Target, the lysozyme inhibitor LprI-like N-terminal domain-containing protein of Vibrio vulnificus: MVNKILILLIIIYPRISYSIDNPDSPDYIANFTELSERYENEINNSKVNNVEILNAYNEYMLFLDEELNKSFLILKKKMTSENFLKLQQSQRQWILYRDMEFKLIESNWTRNNFGSSYRLSQFSYKSSVIKNRVIQLYYYANNY

Starting nanobody: EVQLVESGGGLVQAGGSLRLSCVASGIEFSNFGLAWYRQPPGNERDWVATIGKFGTSYADSVKGRFTVSRDNAKNTLYLQMNSLEPEDTATYYCWDALEGIWGQGTLVTVSS

A model of the two together, with the target as the first chain:
């Protein structure tokens, strides 16, 4: 790359996210991460009562599902029709994967097999599956 | 070949109720977002309600009055509309987010 001054600027600003995409576009990852962290903090701070913890996880799952749909629709607006058809095919397979993974999680981590905290493990694994897909789709959206 | 068909619209007096249905053919409704939209006369389509795997969400203007639900055995999406107001007058559309397809619409007219 280029010259001494450009290399020095890259070194001096290593934590600055350099986006060559549209600078007027929202930072979808940063926005999602901020909201996701608020939900996760609520769960972590509510460990006094199992019912309250499970309610907080259910609200988080609803939030993640809403963000999954939002990220998919943002990509519909940004992608060509041809490439969006490929995303639709990918999303159909991911939905099948999600649903089967949830069945595995529900059947394997039970009170008999994992003890009294089994629901917390189930919820943690389920939310991770959805959260990871939302992050992936928002990464795609950030690059337009 | 793949179609969403809405039904249950009609003329109703303010304060009344209607239940809309949307039947899918050629596909099965996925466990992904399904939604109702409405288009008031002379206006653009507005989001009304969504049902996903983990719950439902509603536009502020219908919250508490409308309920979205689904019956997977019948491949049908429902919208229960209570306490109808004249501003609810619109053509109501079923929408599948994954497939990106719309129904033909069903007209709801709420008279004073």
């Amino acid at each position: 790359m280029v010259n001494k001054i450009l290399i020095l600027l890259i070194i001096i600003y290593p934590r600055i996210s350099y986006s060559i995409d549209n600078p007027d576009s929202p930072d979808y990852i940063a926005n999602f991460t901020e909201l996701s962290e608020r939900y996760e903090n609520e769960i972590n701070n509510s460990k006094v009562n199992n019912v309250e913890i499970l309610n907080a996880y259910n609200e988080y799952m609803l939030f993640l599902d809403e963000e999954l749909n939002k990220s998919f629709l943002i990509l519909k607006k940004k992608m060509t029709s041809e490439n969006f058809l490929k995303l639709q095919q990918s999303q159909r397979q991911w939905i099948l994967y999600r649903d089967m993974e949830f069945k595995l999680i529900e059947s394997n981590w039970t009170r008999n097999n994992f003890g009294s905290s089994y629901r917390l493990s189930q919820f943690s694994y389920k939310s991770s599956v959805i959260k990871n897909r939302v992050i992936q789709l928002y990464y795609y959206a950030n690059n337009y | 070949e793949v179609q969403l068909v809405e039904s249950g619209g009609g003329l109703v007096q303010a304060g009344g109720s209607l239940r809309l249905s949307c039947v899918a053919s050629g596909i099965e409704f996925s466990n992904f977002g399904l939604a109702w939209y409405r288009q008031p006369p002379g206006n653009e389509r507005d989001w009304v309600a969504t049902i996903g795997k983990f719950g439902t969400s509603y536009a502020d203007s219908v919250k508490g009055r409308f309920t979205v639900s689904r019956d997977n055995a019948k491949n049908t999406l429902y919208l229960q509309m209570n306490s109808l107001e004249p501003e609810d007058t619109a053509t109501y559309y079923c929408w599948d987010a994954l497939e990106g397809i719309w129904g033909q619409g069903t007209l709801v007219t709420v008279s004073s």

The site was helical, with hydrophobic patches among charged residues. Numbering is sequential along each chain. Binder F32 in CDR1 and L98 in CDR3 shared the patch around target F72 and I95, while F54 in CDR2 lay against target M61 and F102. All structures and outcomes here came from a prediction model and may not reflect real binding. Each candidate was compared with the reference, the best design up to that point.

The first candidate changed F to L at position 32 and K to F at position 53. F32 had touched target L68, N69, F72, Q91 and I95, and K53 had formed a salt bridge with target D99. Under these changes, predicted affinity moved downward. L32 found no steady contact and F53 could not form the bridge, so either loss may have mattered.

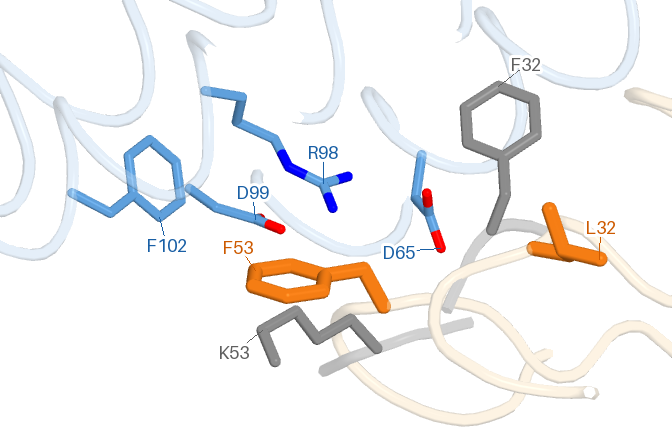
Positions 32 and 53 superposed near target D65, R98, D99 and F102, with old side chains gray, new ones orange and target residues blue. Here and below, any dashes link polar atoms that lie close in one sampled model; some don't hold up in repeat predictions, and the text doesn't count them.

Next came F to I at position 32 alone, replacing the ring that lay between target L68, F72 and I95. On this prediction, the change made binding weaker. I32 reached only L68 and I95, and binder N31 lost its hydrogen bonds. A smaller, branched side chain probably underfilled the space.

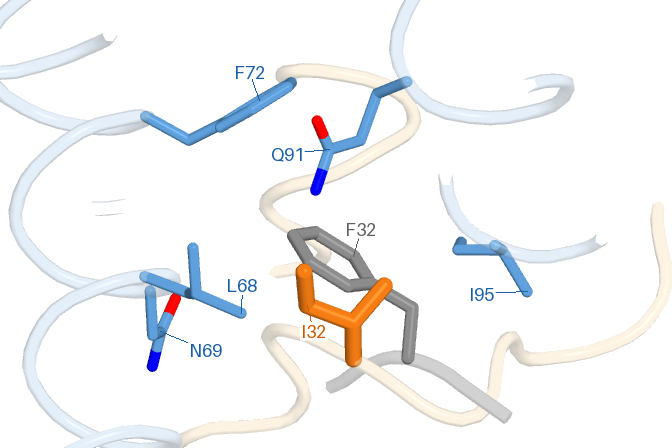
F to I at position 32, beside target L68, F72 and I95.

Another candidate paired G to E at position 33 with L to V at position 98. G33's backbone had hydrogen-bonded to target N69, and L98 had rested on target F72, Q91, R92 and I95. For modelled binding, the pair was severely detrimental. The model could not place the binder reliably, leaving no contacts to explain why.

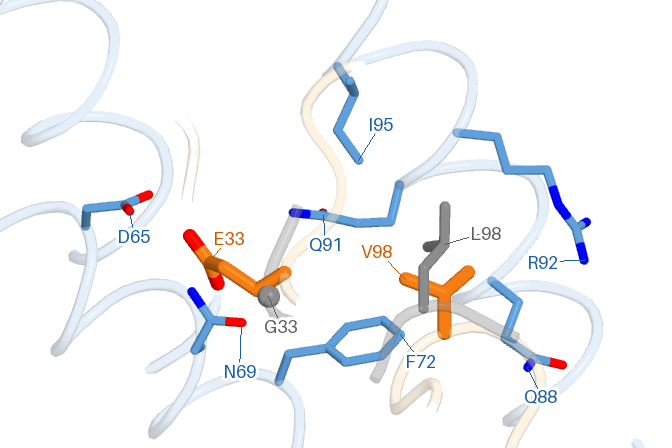
Changes at positions 33 and 98, superposed near target N69, F72 and I95.

A to I at position 97 replaced a methyl group that only grazed target N69 and F72. Once it was in the sequence, expected affinity was higher, and this became the reference. I97 reached target L73, and that hydrophobic contact apparently outweighed the loss of binder G33's hydrogen bond.

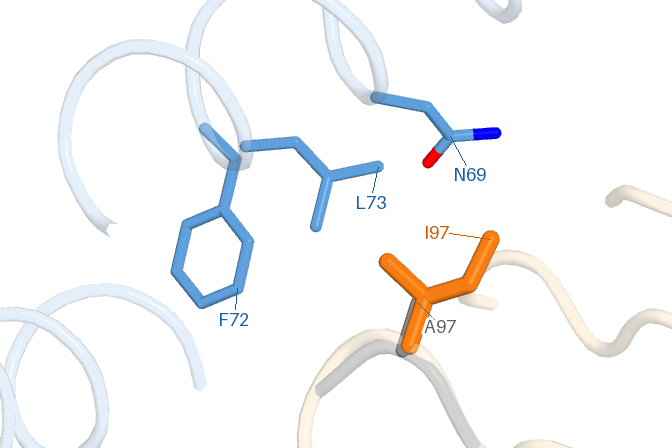
A to I at position 97, with target N69, F72 and L73.

T to D at position 50 came with L to Y at position 98. T50 had scarcely met target N69, while L98 had packed against target F72, Q91 and R92. After these changes, predicted affinity was much lower. The binder docked differently, with Y98 on target L62 and D50 bridging to target K70 but close to acidic E66 and E67. Ring bulk or charge repulsion could have upset the original fit.

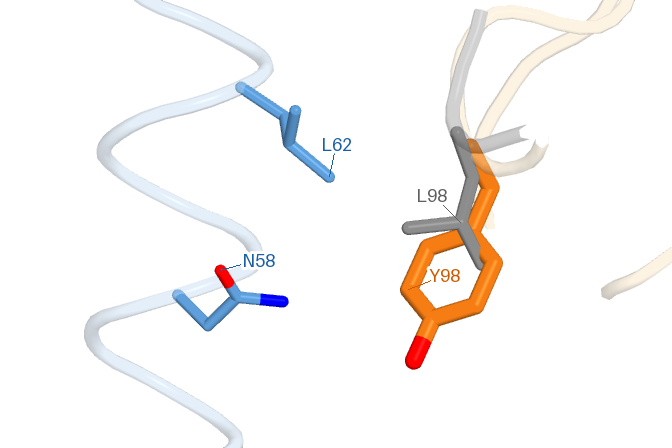
L to Y at position 98, superposed near target N58 and L62.

I to P at position 97 altered the side chain resting on target L73. Under this change, computed affinity moved downward. P97 touched target N69 and F72 instead, and binder L98 lost F72. Proline probably lacked the reach for L73 and may have constrained the loop.

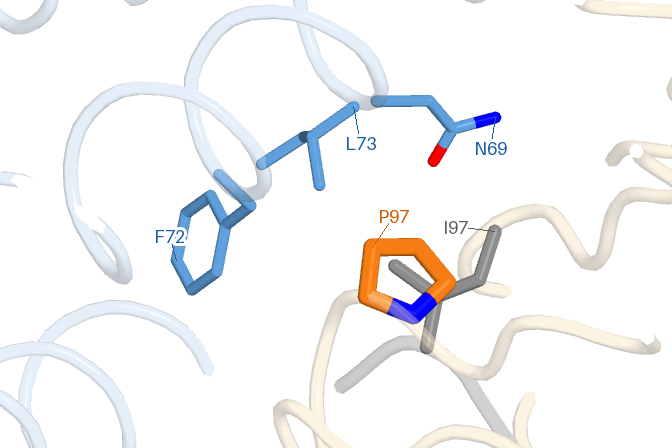
I to P at position 97, beside target N69, F72 and L73.

The next candidate combined G to Y at position 33 with F to M at position 54. G33 had lain just within reach of target N69, and F54 had covered target M61, D65, F102 and I130. On this prediction, the pair made binding far weaker. M54 kept those partners and Y33 added contacts with target D65, L68 and N69, although binder E99 lost its hydrogen bond to target Q88. The contacts did not explain so large a drop.

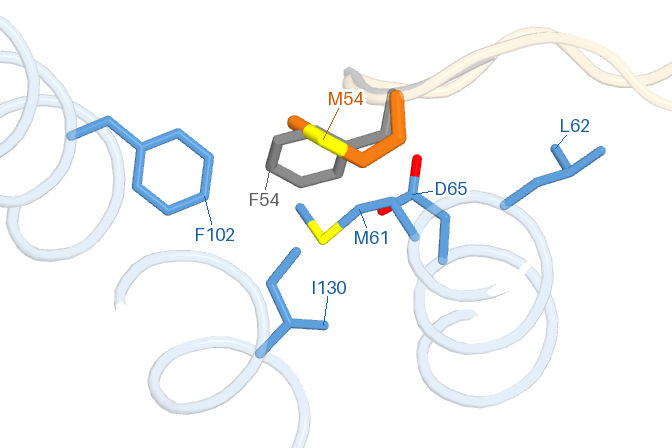
F to M at position 54, superposed near target M61, D65, F102 and I130.

K to D at position 53 was tried with I to A at position 97. K53 had bridged to target D99 and packed along target R98 and F102, while I97 had touched target L73. For predicted binding, the combination was strongly detrimental. The pose shifted, D53 paired with target R98 but sat near the like-charged D99, and A97 made only glancing contact. Both shorter side chains gave up packing, which likely contributed.

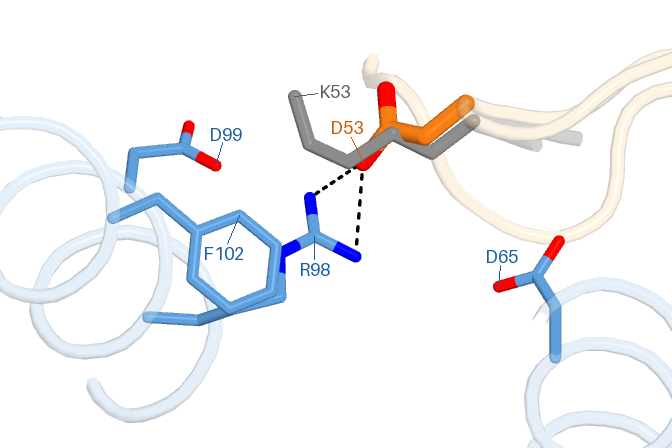
K to D at position 53, with target D65, R98, D99 and F102.

G to Y at position 52 accompanied F to Y at position 54. G52 had only brushed target D65, and F54 had occupied the patch around target M61. Once both tyrosines were in, expected affinity was much higher, and the candidate became the reference. Y52 spread across target L62, D65, E66 and N69. Y54 lost target I130 but gained a backbone hydrogen bond to D65, and binder K53 lost its salt bridge. Filling the space beside position 52 was a plausible cause, though it was not tested alone.

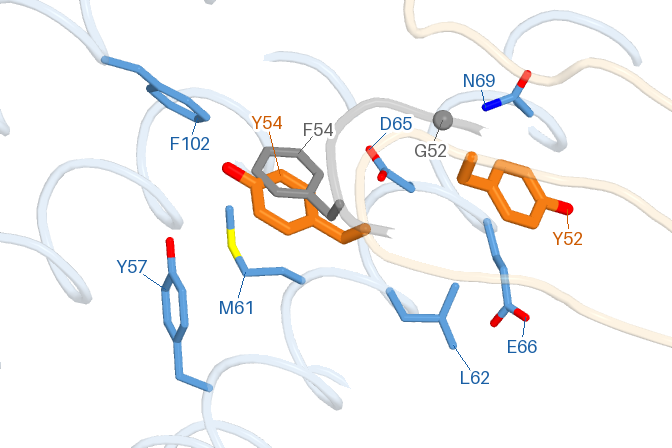
Tyrosines introduced at positions 52 and 54, near target M61, L62, D65, E66 and N69.

F to P at position 32 and L to I at position 98 altered both residues that shared target F72, Q91 and I95. After these changes, modelled affinity was far lower. P32 kept only target N69 and I95, and I98 lost target Q91 and R92. Neither shape seemed to cover the patch as fully.

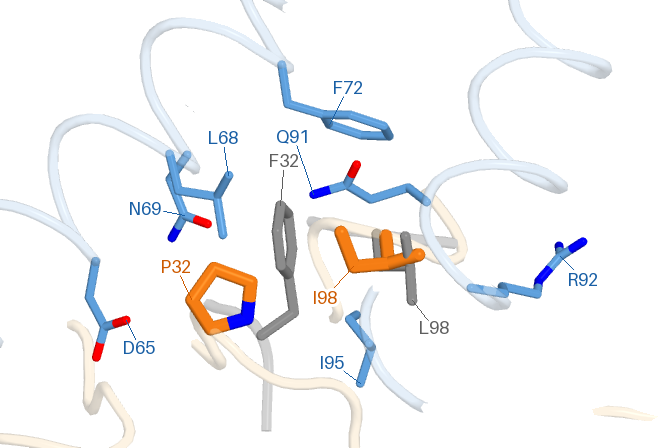
Changes at positions 32 and 98, around target F72, Q91, R92 and I95.

N to D at position 31 was combined with G to D at position 100. By then N31 had little contact with target R98 and D99, and G100 was similarly loose against target K76 and Q88. Under these changes, predicted affinity moved upward, making this the reference. D31 formed a salt bridge with target R98, despite the nearby D99. D100 formed another with target K76 and packed against target F84. Either pairing could have supplied the gain.

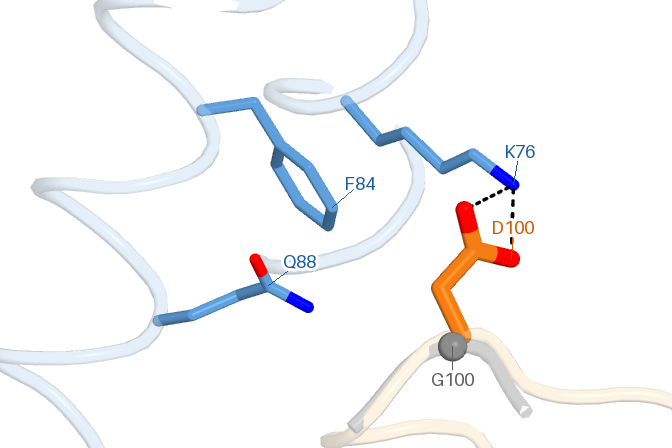
G to D at position 100, with target K76, F84 and Q88.

G to D at position 33 added a side chain where the backbone had hydrogen-bonded to target N69. On this prediction, it made binding weaker. D33 touched N69 without that bond, and binder D31 lost its salt bridge. Together with the earlier glutamate and tyrosine candidates, this suggested that a side chain here disturbed the fit.

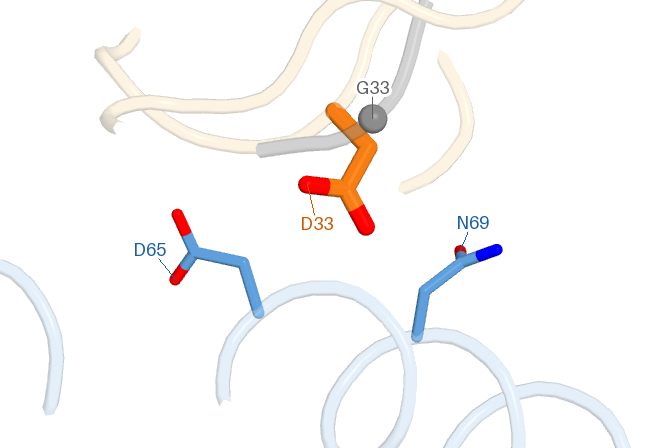
G to D at position 33, beside target D65 and N69.

Y to H at position 52 came with Y to K at position 54. Between them, the tyrosines had covered target M61, L62, D65, E66 and N69. For computed binding, the pair was detrimental. H52 hydrogen-bonded to N69 but lost L62, K54 kept only M61, and the backbone bonds to D65 disappeared. Reduced coverage of this helix was the likely cost.

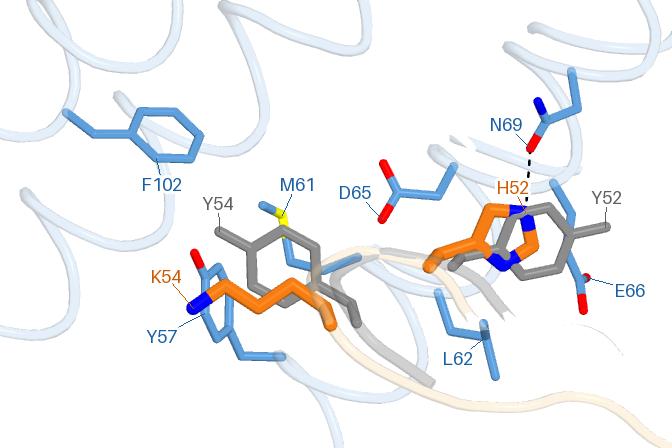
Changes at positions 52 and 54, along target M61, L62, D65, E66 and N69.

K to R at position 53 was paired with Y to N at position 54. Both old residues had made backbone hydrogen bonds to target D65, with K53 packed on target R98 and Y54 on target M61. Once these changes were in, expected affinity was essentially unchanged, and the reference stayed. R53 bridged to target D99 but lost its backbone bond, while N54 kept M61 and added a hydrogen bond to D65. Gains and losses may have balanced.

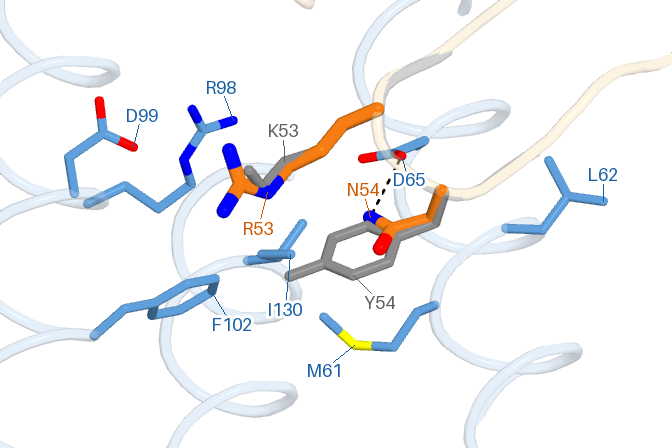
Changes at positions 53 and 54, near target M61, D65, R98 and D99.

W to I at position 95 replaced a large ring that leaned on target L73. After this change, predicted affinity was about the same, and the reference was kept. I95 of the binder made no lasting contact, so the ring had probably contributed little, perhaps because binder I97 also covered L73.

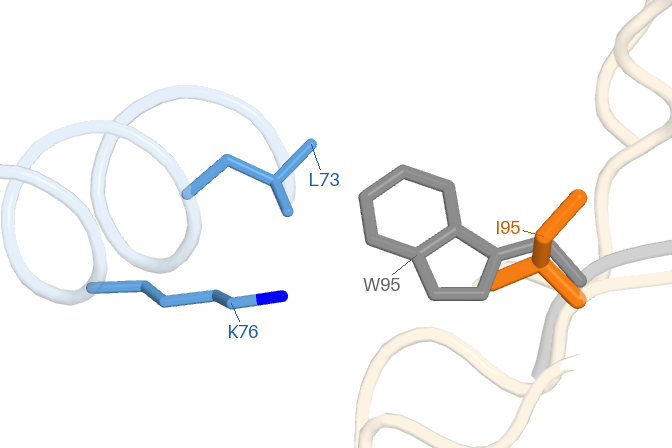
W to I at position 95, with target L73 and K76.

Y to F at position 54 was tried with D to Q at position 100. Y54 had touched target M61 and D65, and D100 had bridged to target K76. Under these changes, modelled affinity hardly moved, and the reference stood. F54 regained target F102 and I130, while Q100 hydrogen-bonded to K76 and kept target F84. The tyrosine hydroxyl and the negative charge both looked dispensable, unless the effects offset each other.

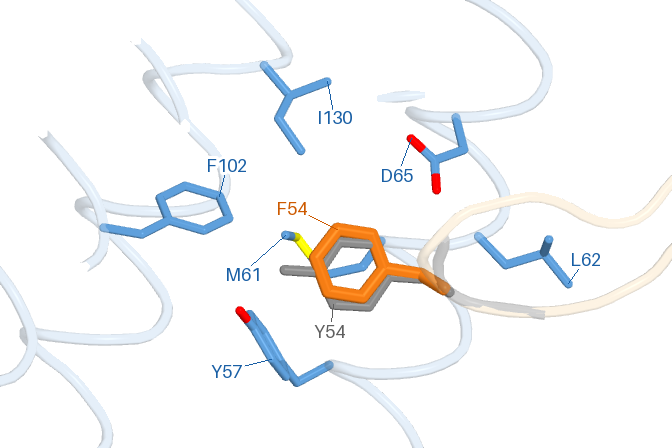
Y to F at position 54, near target M61, D65, F102 and I130.

The best design overall carried D31, Y52, Y54, I97 and D100. It had a confidently modelled interface and was predicted to bind far more strongly than the start: EVQLVESGGGLVQAGGSLRLSCVASGIEFSDFGLAWYRQPPGNERDWVATIYKYGTSYADSVKGRFTVSRDNAKNTLYLQMNSLEPEDTATYYCWDILEDIWGQGTLVTVSS

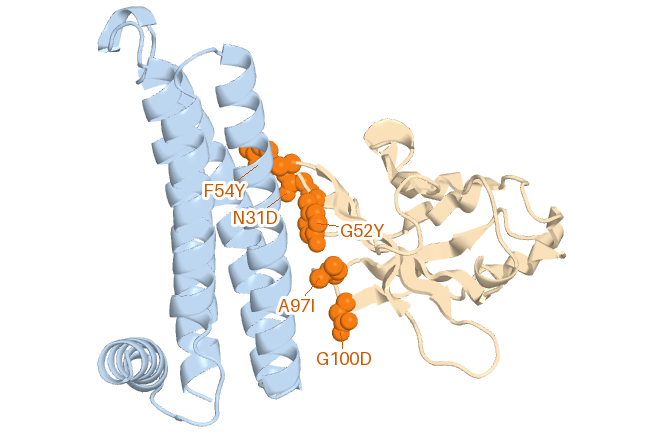
The whole final complex, with the target pale blue, the binder pale orange and side chains that differ from the start as orange spheres.

For this target, the predictions favored an aromatic ring at binder position 32, leucine at 98 and isoleucine at 97, together covering target F72, L73 and I95. They also favored glycine at 33 against target N69 and, on evidence from paired changes, tyrosine at 52 along target L62 to N69. Aspartates at 31 and 100 suited target R98 and K76, though glutamine also served at 100. Position 53 did best with a long basic side chain, 54 accepted tyrosine, phenylalanine or asparagine in the combinations tried, and 95 tolerated isoleucine. The predictions argued against shrinking position 32, adding a side chain at 33 or placing proline at 97. They also cautioned against replacing L98 or putting aspartate at 50 or 53, although those changes were never isolated.